# Antibody side chains at a helical surface of dynein light chain

The starting design is an antibody Fv that sits against a largely helical surface of its target, dynein light chain from Ascidiacea. All structures and binding outcomes described here come from computation, not measurement.

Target sequence: NQVKAEIKKKQVSGKLEKGILNIAKHAAKHCKTDKEKAEYIKGELDEEFGGPWNVIVGKKFGGVITHIPDHFIYFNIKAVFHLIYSTRNMKGVV

Starting design: VH: EVQLVESGGGLVQPGGSLRLSCAASGFTLSRKQMHWVRQATGKGLEWVSGILALDITLYPDSVKGRFTISRENAKNSLYLQMNSLRAGDTAVYYCARLRLFVYEPDYGKDVWGQGTTVTVSS VL: DIQMTQSPSTLSASVGDRVTITCRASQSIDDELAWYQQKPGKAPKLLIYKASNLLSGVPSRFSGSGSGTEFTLTISSLQPDDFATYYCKQYDDLITFGQGTKVEIK

Structure prediction before any mutation:
């Protein structure tokens, strides 16, 4: 079955937004724990778009974060919330 | 120069096992999305396994439970353990660096090996 | 697993013809579809990603369209270099290739 994201708040668009949501969809299908989902999403984002990314996944949490422009999204897939952002833009991070 | 070189193919009886190896050079395969894709003579491409960042492994239903992908970062090598082999597993097996997600072409460039032939026959 | 069905299996065409190849997914894959070209003895070559995005260096006569379950690859004016086998690949859930479409000289 197809997994759908419900965006609550964002400052991101284009290929980056689509990539984040699709990577999170894959994590929802293939990972068992919230920690595994966070690790998977971070790893794929760092590889696909360059890093570093910060990823928080859970059913209930509070958070306040600072992010660089166009590098923030907060959304849920079913009951699982995803807070994803970057604090610096590191081209070619290895 | 970026290269992938497969080895370990051969002739095996149905029900047998083989372990394929893929040596990477010109890049570090750690954390890269690495895959095995097979192609029977005169037939289409079939993806048979992938290993992603954090060593998350993926399999289609056709090989799940029979094939195991792994890597050894110290040797910069990828492996495919194939058990309970069937005639339908006869193919050229390619090691590939390819992206499950293709959003940035610079990160999505394919690297393919030359292939190693597996023949399952009595 | 998601099945991908390509049609036709073989297509005979002449240089200059417009060629259309279709690919159908067993469930919606949104736009997570790629098209590959393969010539005998060579590795597949990526042509199109995200259903319609042409990879840099691929001739503009190639185009892709579709979303959901139905996708097309079009070659607007077939050239001698285009006689090859073409595969669609979904990457929405795992990876699945279509069976391929061999484009042959008429």
């Amino acid at each position: 079955n197809q997994v759908k994201a419900e965006i609550k708040k964002k400052q991101v668009s284009g290929k980056l937004e689509k990539g984040i949501l699709n990577i999170a969809k894959h994590a929802a299908k293939h990972c068992k724990t919230d920690k595994e989902k966070a690790e998977y999403i971070k790893g794929e984002l760092d590889e696909e778009f360059g890093g570093p990314w910060n990823v928080i996944v859970g059913k209930k949490f509070g958070g306040v974060i600072t992010h660089i422009p166009d590098h923030f999204i907060y959304f849920n897939i079913k009951a699982v919330f995803h807070l994803i952002y970057s604090t610096r833009n590191m081209k070619g991070v290895v | 120069e970026v290269q992938l070189v497969e080895s370990g193919g051969g002739l095996v009886q149905p029900g047998g096992s083989l372990r394929l190896s893929c040596a990477a050079s010109g890049f570090t395969l750690s954390r890269k999305q690495m895959h095995w894709v097979r192609q029977a003579t005169g037939k289409g491409l079939e993806w048979v396994s992938g290993i992603l960042a954090l060593d998350i492994t993926l399999y289609p239903d056709s090989v799940k439970g029979r094939f195991t992908i792994s890597r050894e970062n110290a040797k910069n090598s990828l492996y495919l353990q194939m058990n309970s082999l069937r005639a339908g597993d006869t193919a050229v097996y390619y090691c590939a660096r390819l992206r499950l997600f293709v959003y940035e072409p610079d990160y999505g460039k394919d690297v393919w090996g030359q292939g190693t032939t597996v023949t399952v026959s009595s | 697993d998601i099945q991908m069905t390509q049609s036709p299996s073989t297509l005979s065409a002449s240089v200059g013809d417009r060629v259309t190849i279709t690919c159908r997914a067993s469930q919606s894959i949104d736009d997570e579809l790629a098209w590959y070209q393969q010539k005998p003895g060579k590795a597949p070559k990526l042509l199109i990603y995200k259903a319609s995005n042409l990879l840099s260096g691929v001739p503009s006569r190639f185009s892709g369209s579709g979303s959901g379950t139905e996708f097309t690859l079009t070659i607007s004016s077939l050239q001698p270099d285009d006689f090859a086998t073409y595969y669609c690949k979904q990457y929405d859930d795992l990876i699945t290739f279509g069976q391929g479409t061999k484009v042959e000289i008429k």

HC and LC mark the antibody's heavy and light chains, each numbered sequentially; unprefixed residues belong to the target. In CDR-H1, HC K32 rests against E47 and HC Q33 hydrogen-bonds to E44. CDR-H2 gathers HC L52, HC L54 and HC I56 around Y40, with HC L58 against H30. In CDR-H3, HC R99 pairs with E47 and E48, HC F101 lies against I23, H26 and E44, and HC Y103 meets G19, N22 and F49. LC E32 hydrogen-bonds to N22, and LC D92 pairs with K25 and K29. Each step modifies the parent sequence, the best design up to that point.

1. LC D93S is expected to reduce affinity. The aspartate only grazes K29, but its negative charge may still help near that lysine. The serine variant cannot be placed reliably on the target and is dropped.

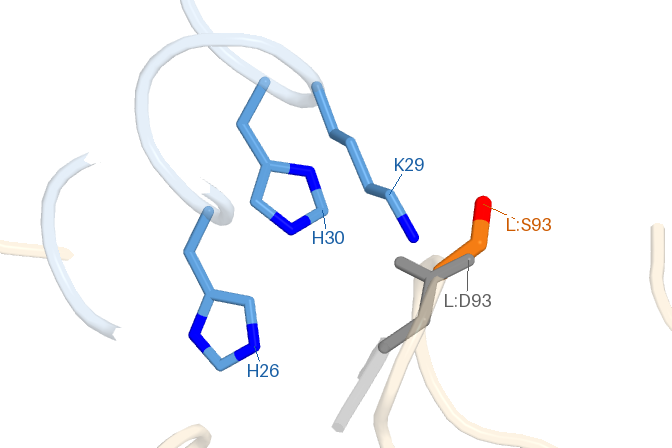
LC D93S near H26, K29 and H30, with the old side chain gray, the new one orange and target residues blue. Dashes in these pictures mark polar contacts in a single prediction; a bond that most other predictions lack is treated as absent in the text.

2. HC R31K/R99K leaves predicted affinity about the same. HC K31 loses the arginine's faint contact with G43 and E47, while HC K99 keeps the salt bridge to E48 but not that to E47. Both changes preserve positive charge beside this acidic patch. The parent sequence stands.

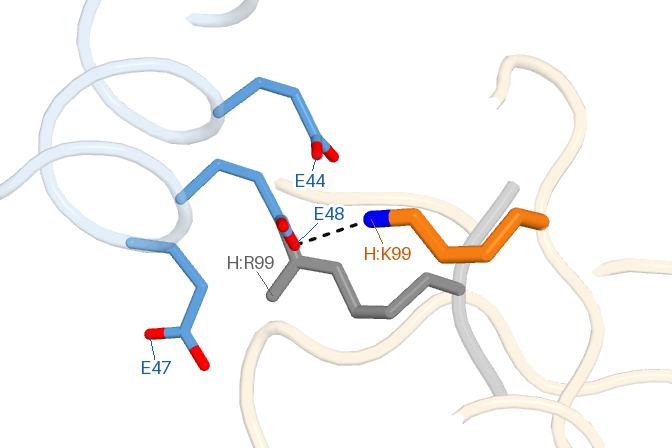
HC R99K beside E44, E47 and E48.

3. With HC L52K, predicted affinity falls sharply. The leucine lies against Y40, and the lysine variant has no dependable binding pose. A long, charged side chain probably fits poorly among the nonpolar residues surrounding that ring.

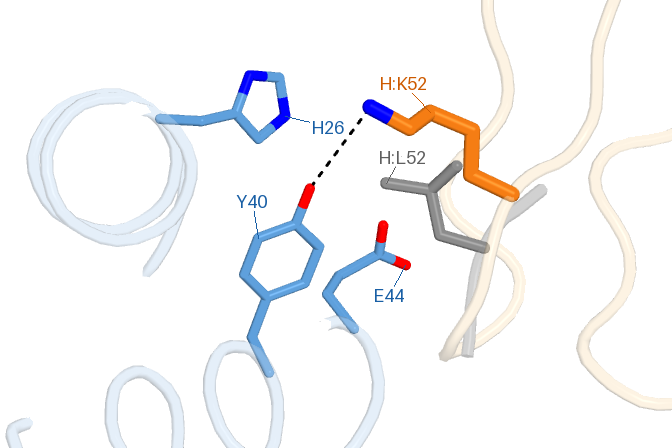
HC L52K with H26, Y40 and E44.

4. HC Y103N/LC Y49K is expected to reduce affinity. HC Y103 covers G19 and F49 and hydrogen-bonds to N22, whereas the framework residue LC Y49 merely brushes K15. Losing the CDR-H3 ring is a plausible cause, but the changes are not separated and the variant's placement is uncertain.

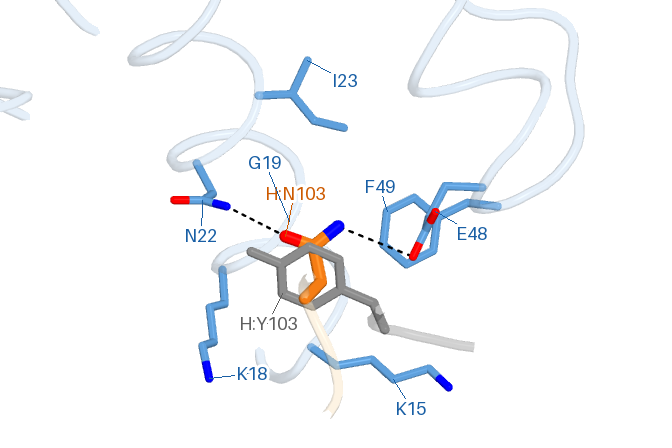
HC Y103N near G19, N22 and F49.

5. For HC L52R/LC E32G, predicted affinity falls. A long cation again replaces the leucine beside Y40, and glycine removes the LC side chain that hydrogen-bonds to N22. Either could be costly, and no trustworthy pose emerges to distinguish them.

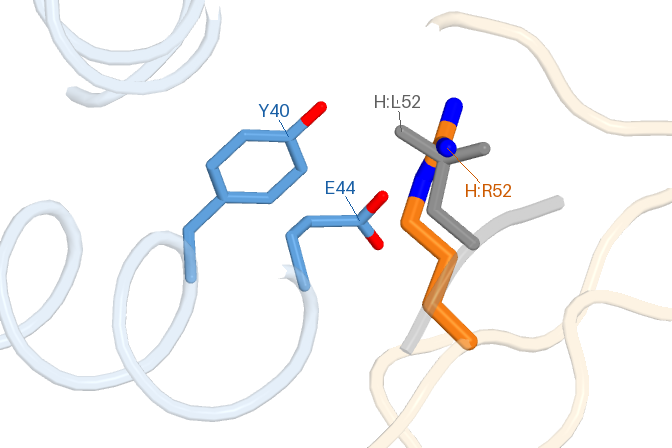
HC L52R beside Y40 and E44.

6. HC R31F lowers predicted affinity. The arginine only skims G43 and E47, and the variant's contacts remain unresolved. Positive charge may suit this acidic neighbourhood better than an aromatic ring, even without a salt bridge.

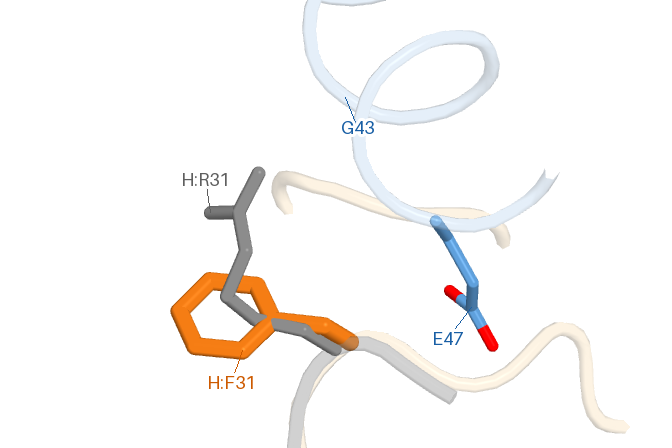
HC R31F near G43 and E47.

7. HC R99K is expected to enhance affinity and enters the parent sequence. Lysine keeps the salt bridge to E48, although the bridge to E47 disappears, as does packing between HC L100 and H26. These contacts do not explain the gain. Comparison with step 2 suggests that HC R31K cancels the benefit there.

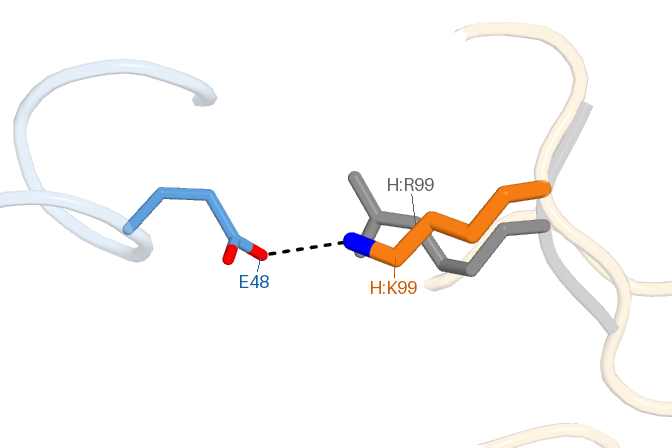
HC R99K at E48, with the old binder laid onto the new pose.

8. HC I56T/Y103R brings a large fall in predicted affinity. In the parent sequence, HC Y103 nestles against G19, I23, E48 and F49 and hydrogen-bonds to E48, while HC I56 lightly touches H30, C31 and Y40. The variant finds no convincing pose. Arginine may be a poor substitute for a ring in this partly hydrophobic site, though the threonine could also contribute.

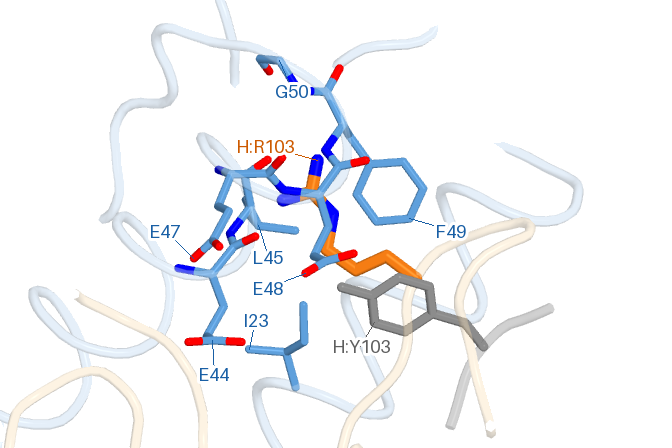
HC Y103R near I23, E48 and F49, with the variant laid onto the earlier design's pose.

9. HC E104F/K109F is expected to reduce affinity. HC E104 rests against K15, a complementary charge, whereas HC K109 has no stable partner on the target. Neither phenylalanine finds one, and the antibody shifts. HC Q33 gains hydrogen bonds to H26 and Y40, but HC K32 loses its packing with E47, HC L52 its packing with Y40, and HC K99 its bridge to E48.

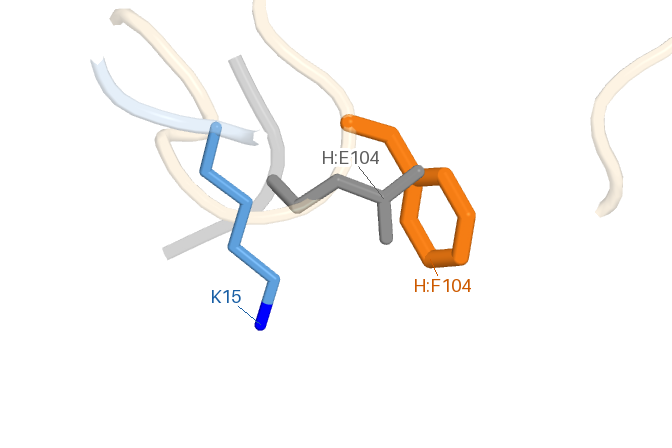
HC E104F beside K15.

10. With HC L52A/A53G, predicted affinity rises, and both changes are carried forward. HC A52 keeps the leucine's contact with Y40 but not H30. HC G53 exchanges packing against Y40 for a backbone hydrogen bond to E44. HC L54 gains a backbone-to-backbone hydrogen bond with E39 and contact with G43, and LC D93 settles against K29. Together, the smaller residues seem to let CDR-H2 approach the helix more closely.

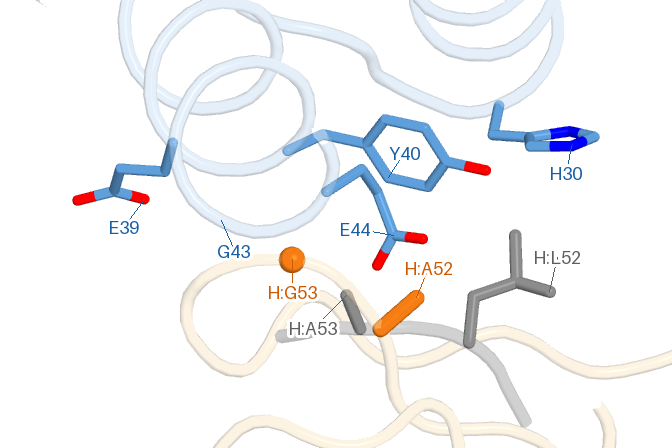
HC L52A/A53G with H30, E39, Y40, G43 and E44.

11. HC G53R/L58Q is expected to reduce affinity greatly. Arginine adds bulk where the glycine backbone bonds to E44, and glutamine replaces the leucine lying against H30. Crowding and lost nonpolar contact are both plausible, but the variant cannot be positioned with confidence.

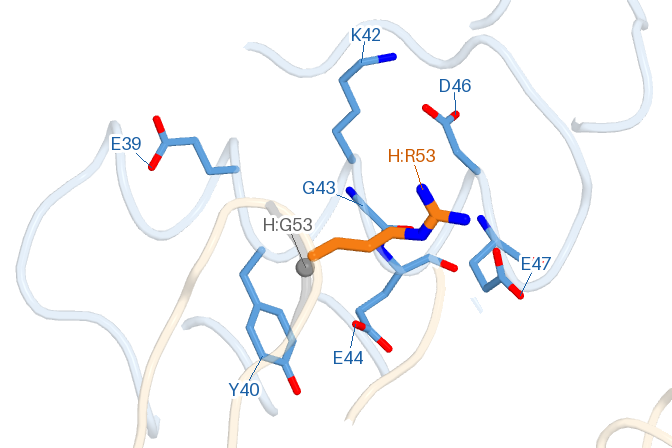
HC G53R near Y40, G43 and E44, with the variant laid onto the earlier design's pose.

12. HC Y107R/G108A raises predicted affinity and joins the parent sequence. Neither original residue contacts the target consistently; afterwards HC R107 just reaches E48, while HC A108 still has no steady partner. HC F101, however, gains packing with I23, H26 and Y40. The pair may act indirectly through the shape of CDR-H3, perhaps helped by positive charge near E48.

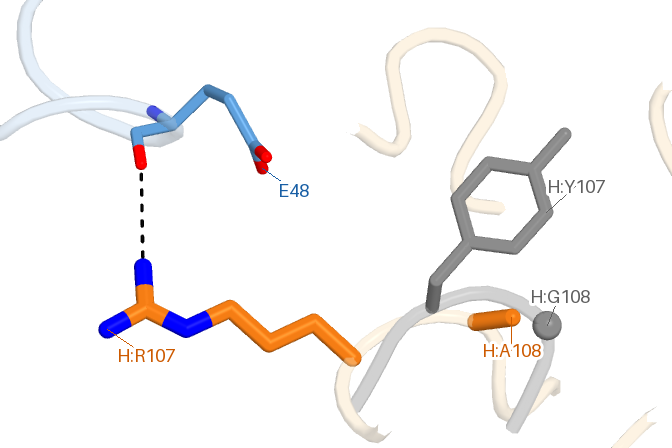
HC Y107R/G108A near E48.

13. After HC L58S/E104P, predicted affinity falls steeply. Serine removes most of the side chain that meets H30, and proline may constrain CDR-H3 where the glutamate grazes K15 and E48. With no reliable pose, the loss cannot be assigned to either change.

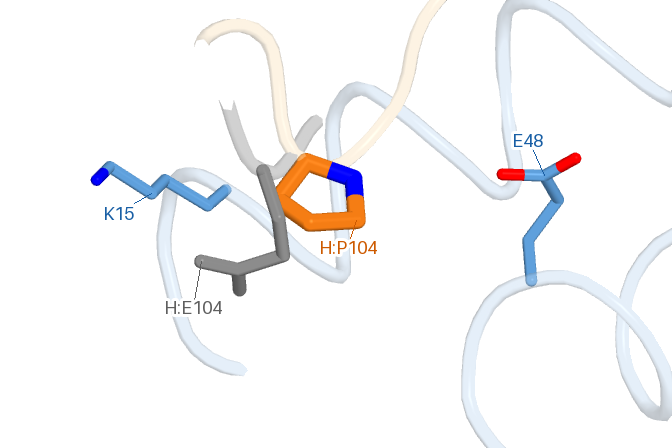
HC E104P with K15 and E48.

14. HC R31K/P105S is expected to reduce affinity. HC R31 now forms a salt bridge with D46, whereas lysine only brushes E47. Neither proline nor serine at HC position 105 engages the target steadily. The lost bridge is a likely cause, although removing proline could also loosen the loop.

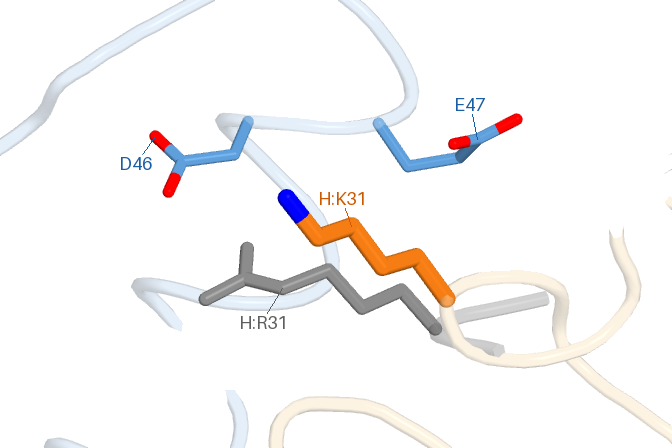
HC R31K beside D46 and E47.

15. For HC L54A/L98W, predicted affinity falls. HC L54 spans E39, K42 and G43; alanine retains only packing with E39 and loses the backbone hydrogen bond there. The bond from HC G53 to E44 and the bridge from HC K32 to E47 also disappear. HC position 98 makes no lasting target contact with either side chain, though an indirect effect is possible.

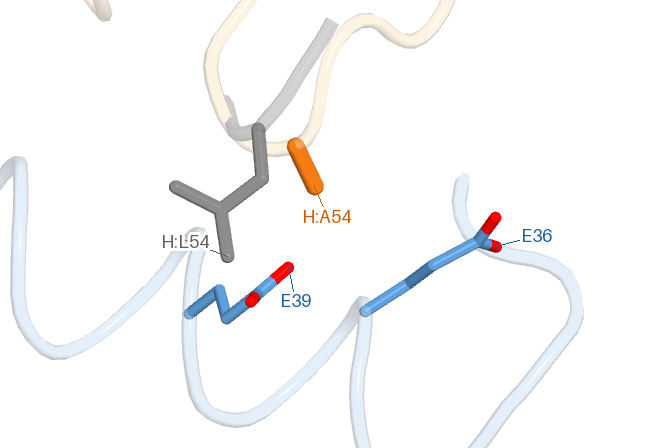
HC L54A near E36 and E39, with the old binder laid onto the new pose.

16. HC R31K/L54A lowers predicted affinity. The bridge to D46 is lost, and alanine rests against E36 and E39 without the backbone bond. HC I56 moves from Y40 to H30 and C31, and HC Q33 gains a hydrogen bond to Y40. The HC G53 bond and HC K32 bridge vanish as in step 15, suggesting that the leucine helps seat both loops.

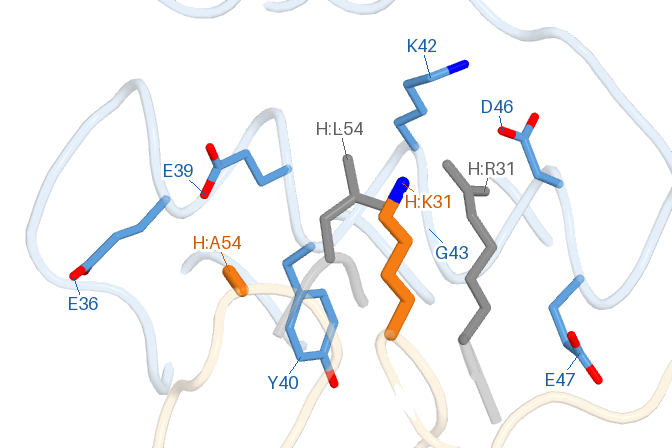
HC R31K/L54A with E36, E39, K42, G43 and D46.

17. HC K32R/A52P is expected to reduce affinity substantially. Arginine preserves the packing and salt bridge with E47, and proline still meets Y40. However, the CDR-H2 backbone bonds to E39 and E44 are lost, along with packing against G43. New contacts, including a bridge from HC K99 to E47, apparently do not compensate. Proline may distort the loop, but its effect is not isolated.

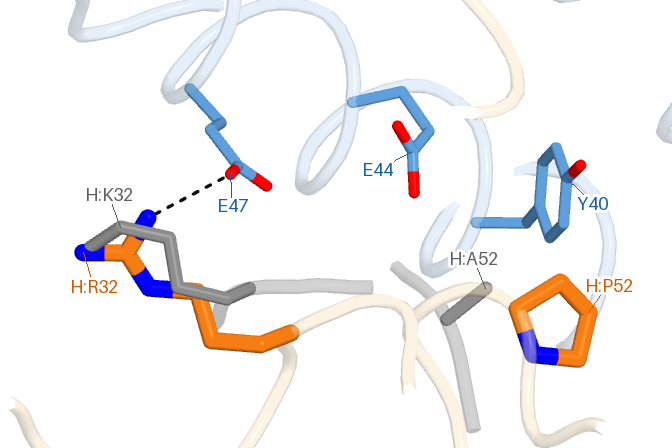
HC K32R/A52P with Y40, E44 and E47.

The best design overall is that of step 12, carrying HC L52A/A53G/R99K/Y107R/G108A and an unchanged LC. Its predicted affinity is far higher than that of the starting design, and its interface is modelled with moderate confidence.

Final design: VH: EVQLVESGGGLVQPGGSLRLSCAASGFTLSRKQMHWVRQATGKGLEWVSGIAGLDITLYPDSVKGRFTISRENAKNSLYLQMNSLRAGDTAVYYCARLKLFVYEPDRAKDVWGQGTTVTVSS VL: DIQMTQSPSTLSASVGDRVTITCRASQSIDDELAWYQQKPGKAPKLLIYKASNLLSGVPSRFSGSGSGTEFTLTISSLQPDDFATYYCKQYDDLITFGQGTKVEIK

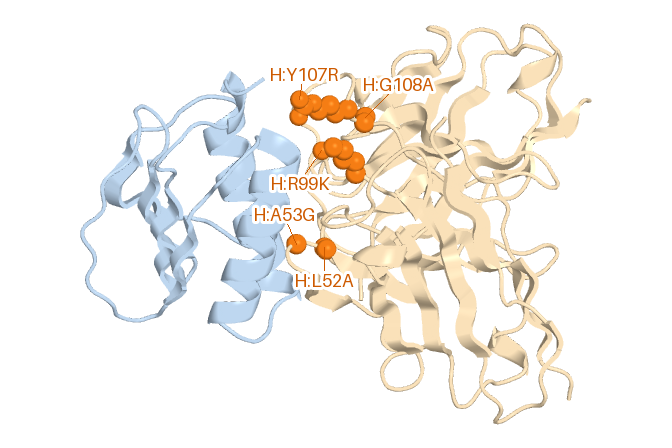
The final complex, with the target pale blue, the binder pale orange and side chains that differ from the start as orange spheres.

Against this target, the predictions favor a CDR-H2 whose backbone reaches E39 and E44, with the small pair HC A52 and HC G53 followed by a larger nonpolar residue, HC L54. Along the acidic stretch they favor particular cations: HC R31 at D46, HC K32 at E47 and HC K99 at E48. Arginine and lysine are not freely interchangeable here. The aromatic HC F101 and HC Y103 cover the surface around I23, H26 and F49, apparently supported by HC R107 and HC A108 together. Leucines, HC L58 and LC L94, meet H30, and the acidic LC D92 and LC D93 face K29.

The predictions disfavor long cations at HC position 52 and replacement of HC R31 or LC D93. On the weaker evidence of paired changes, they also disfavor proline at HC positions 52 and 104, bulk at HC position 53, a shortened HC L54, and polar replacements for HC L58 or HC Y103.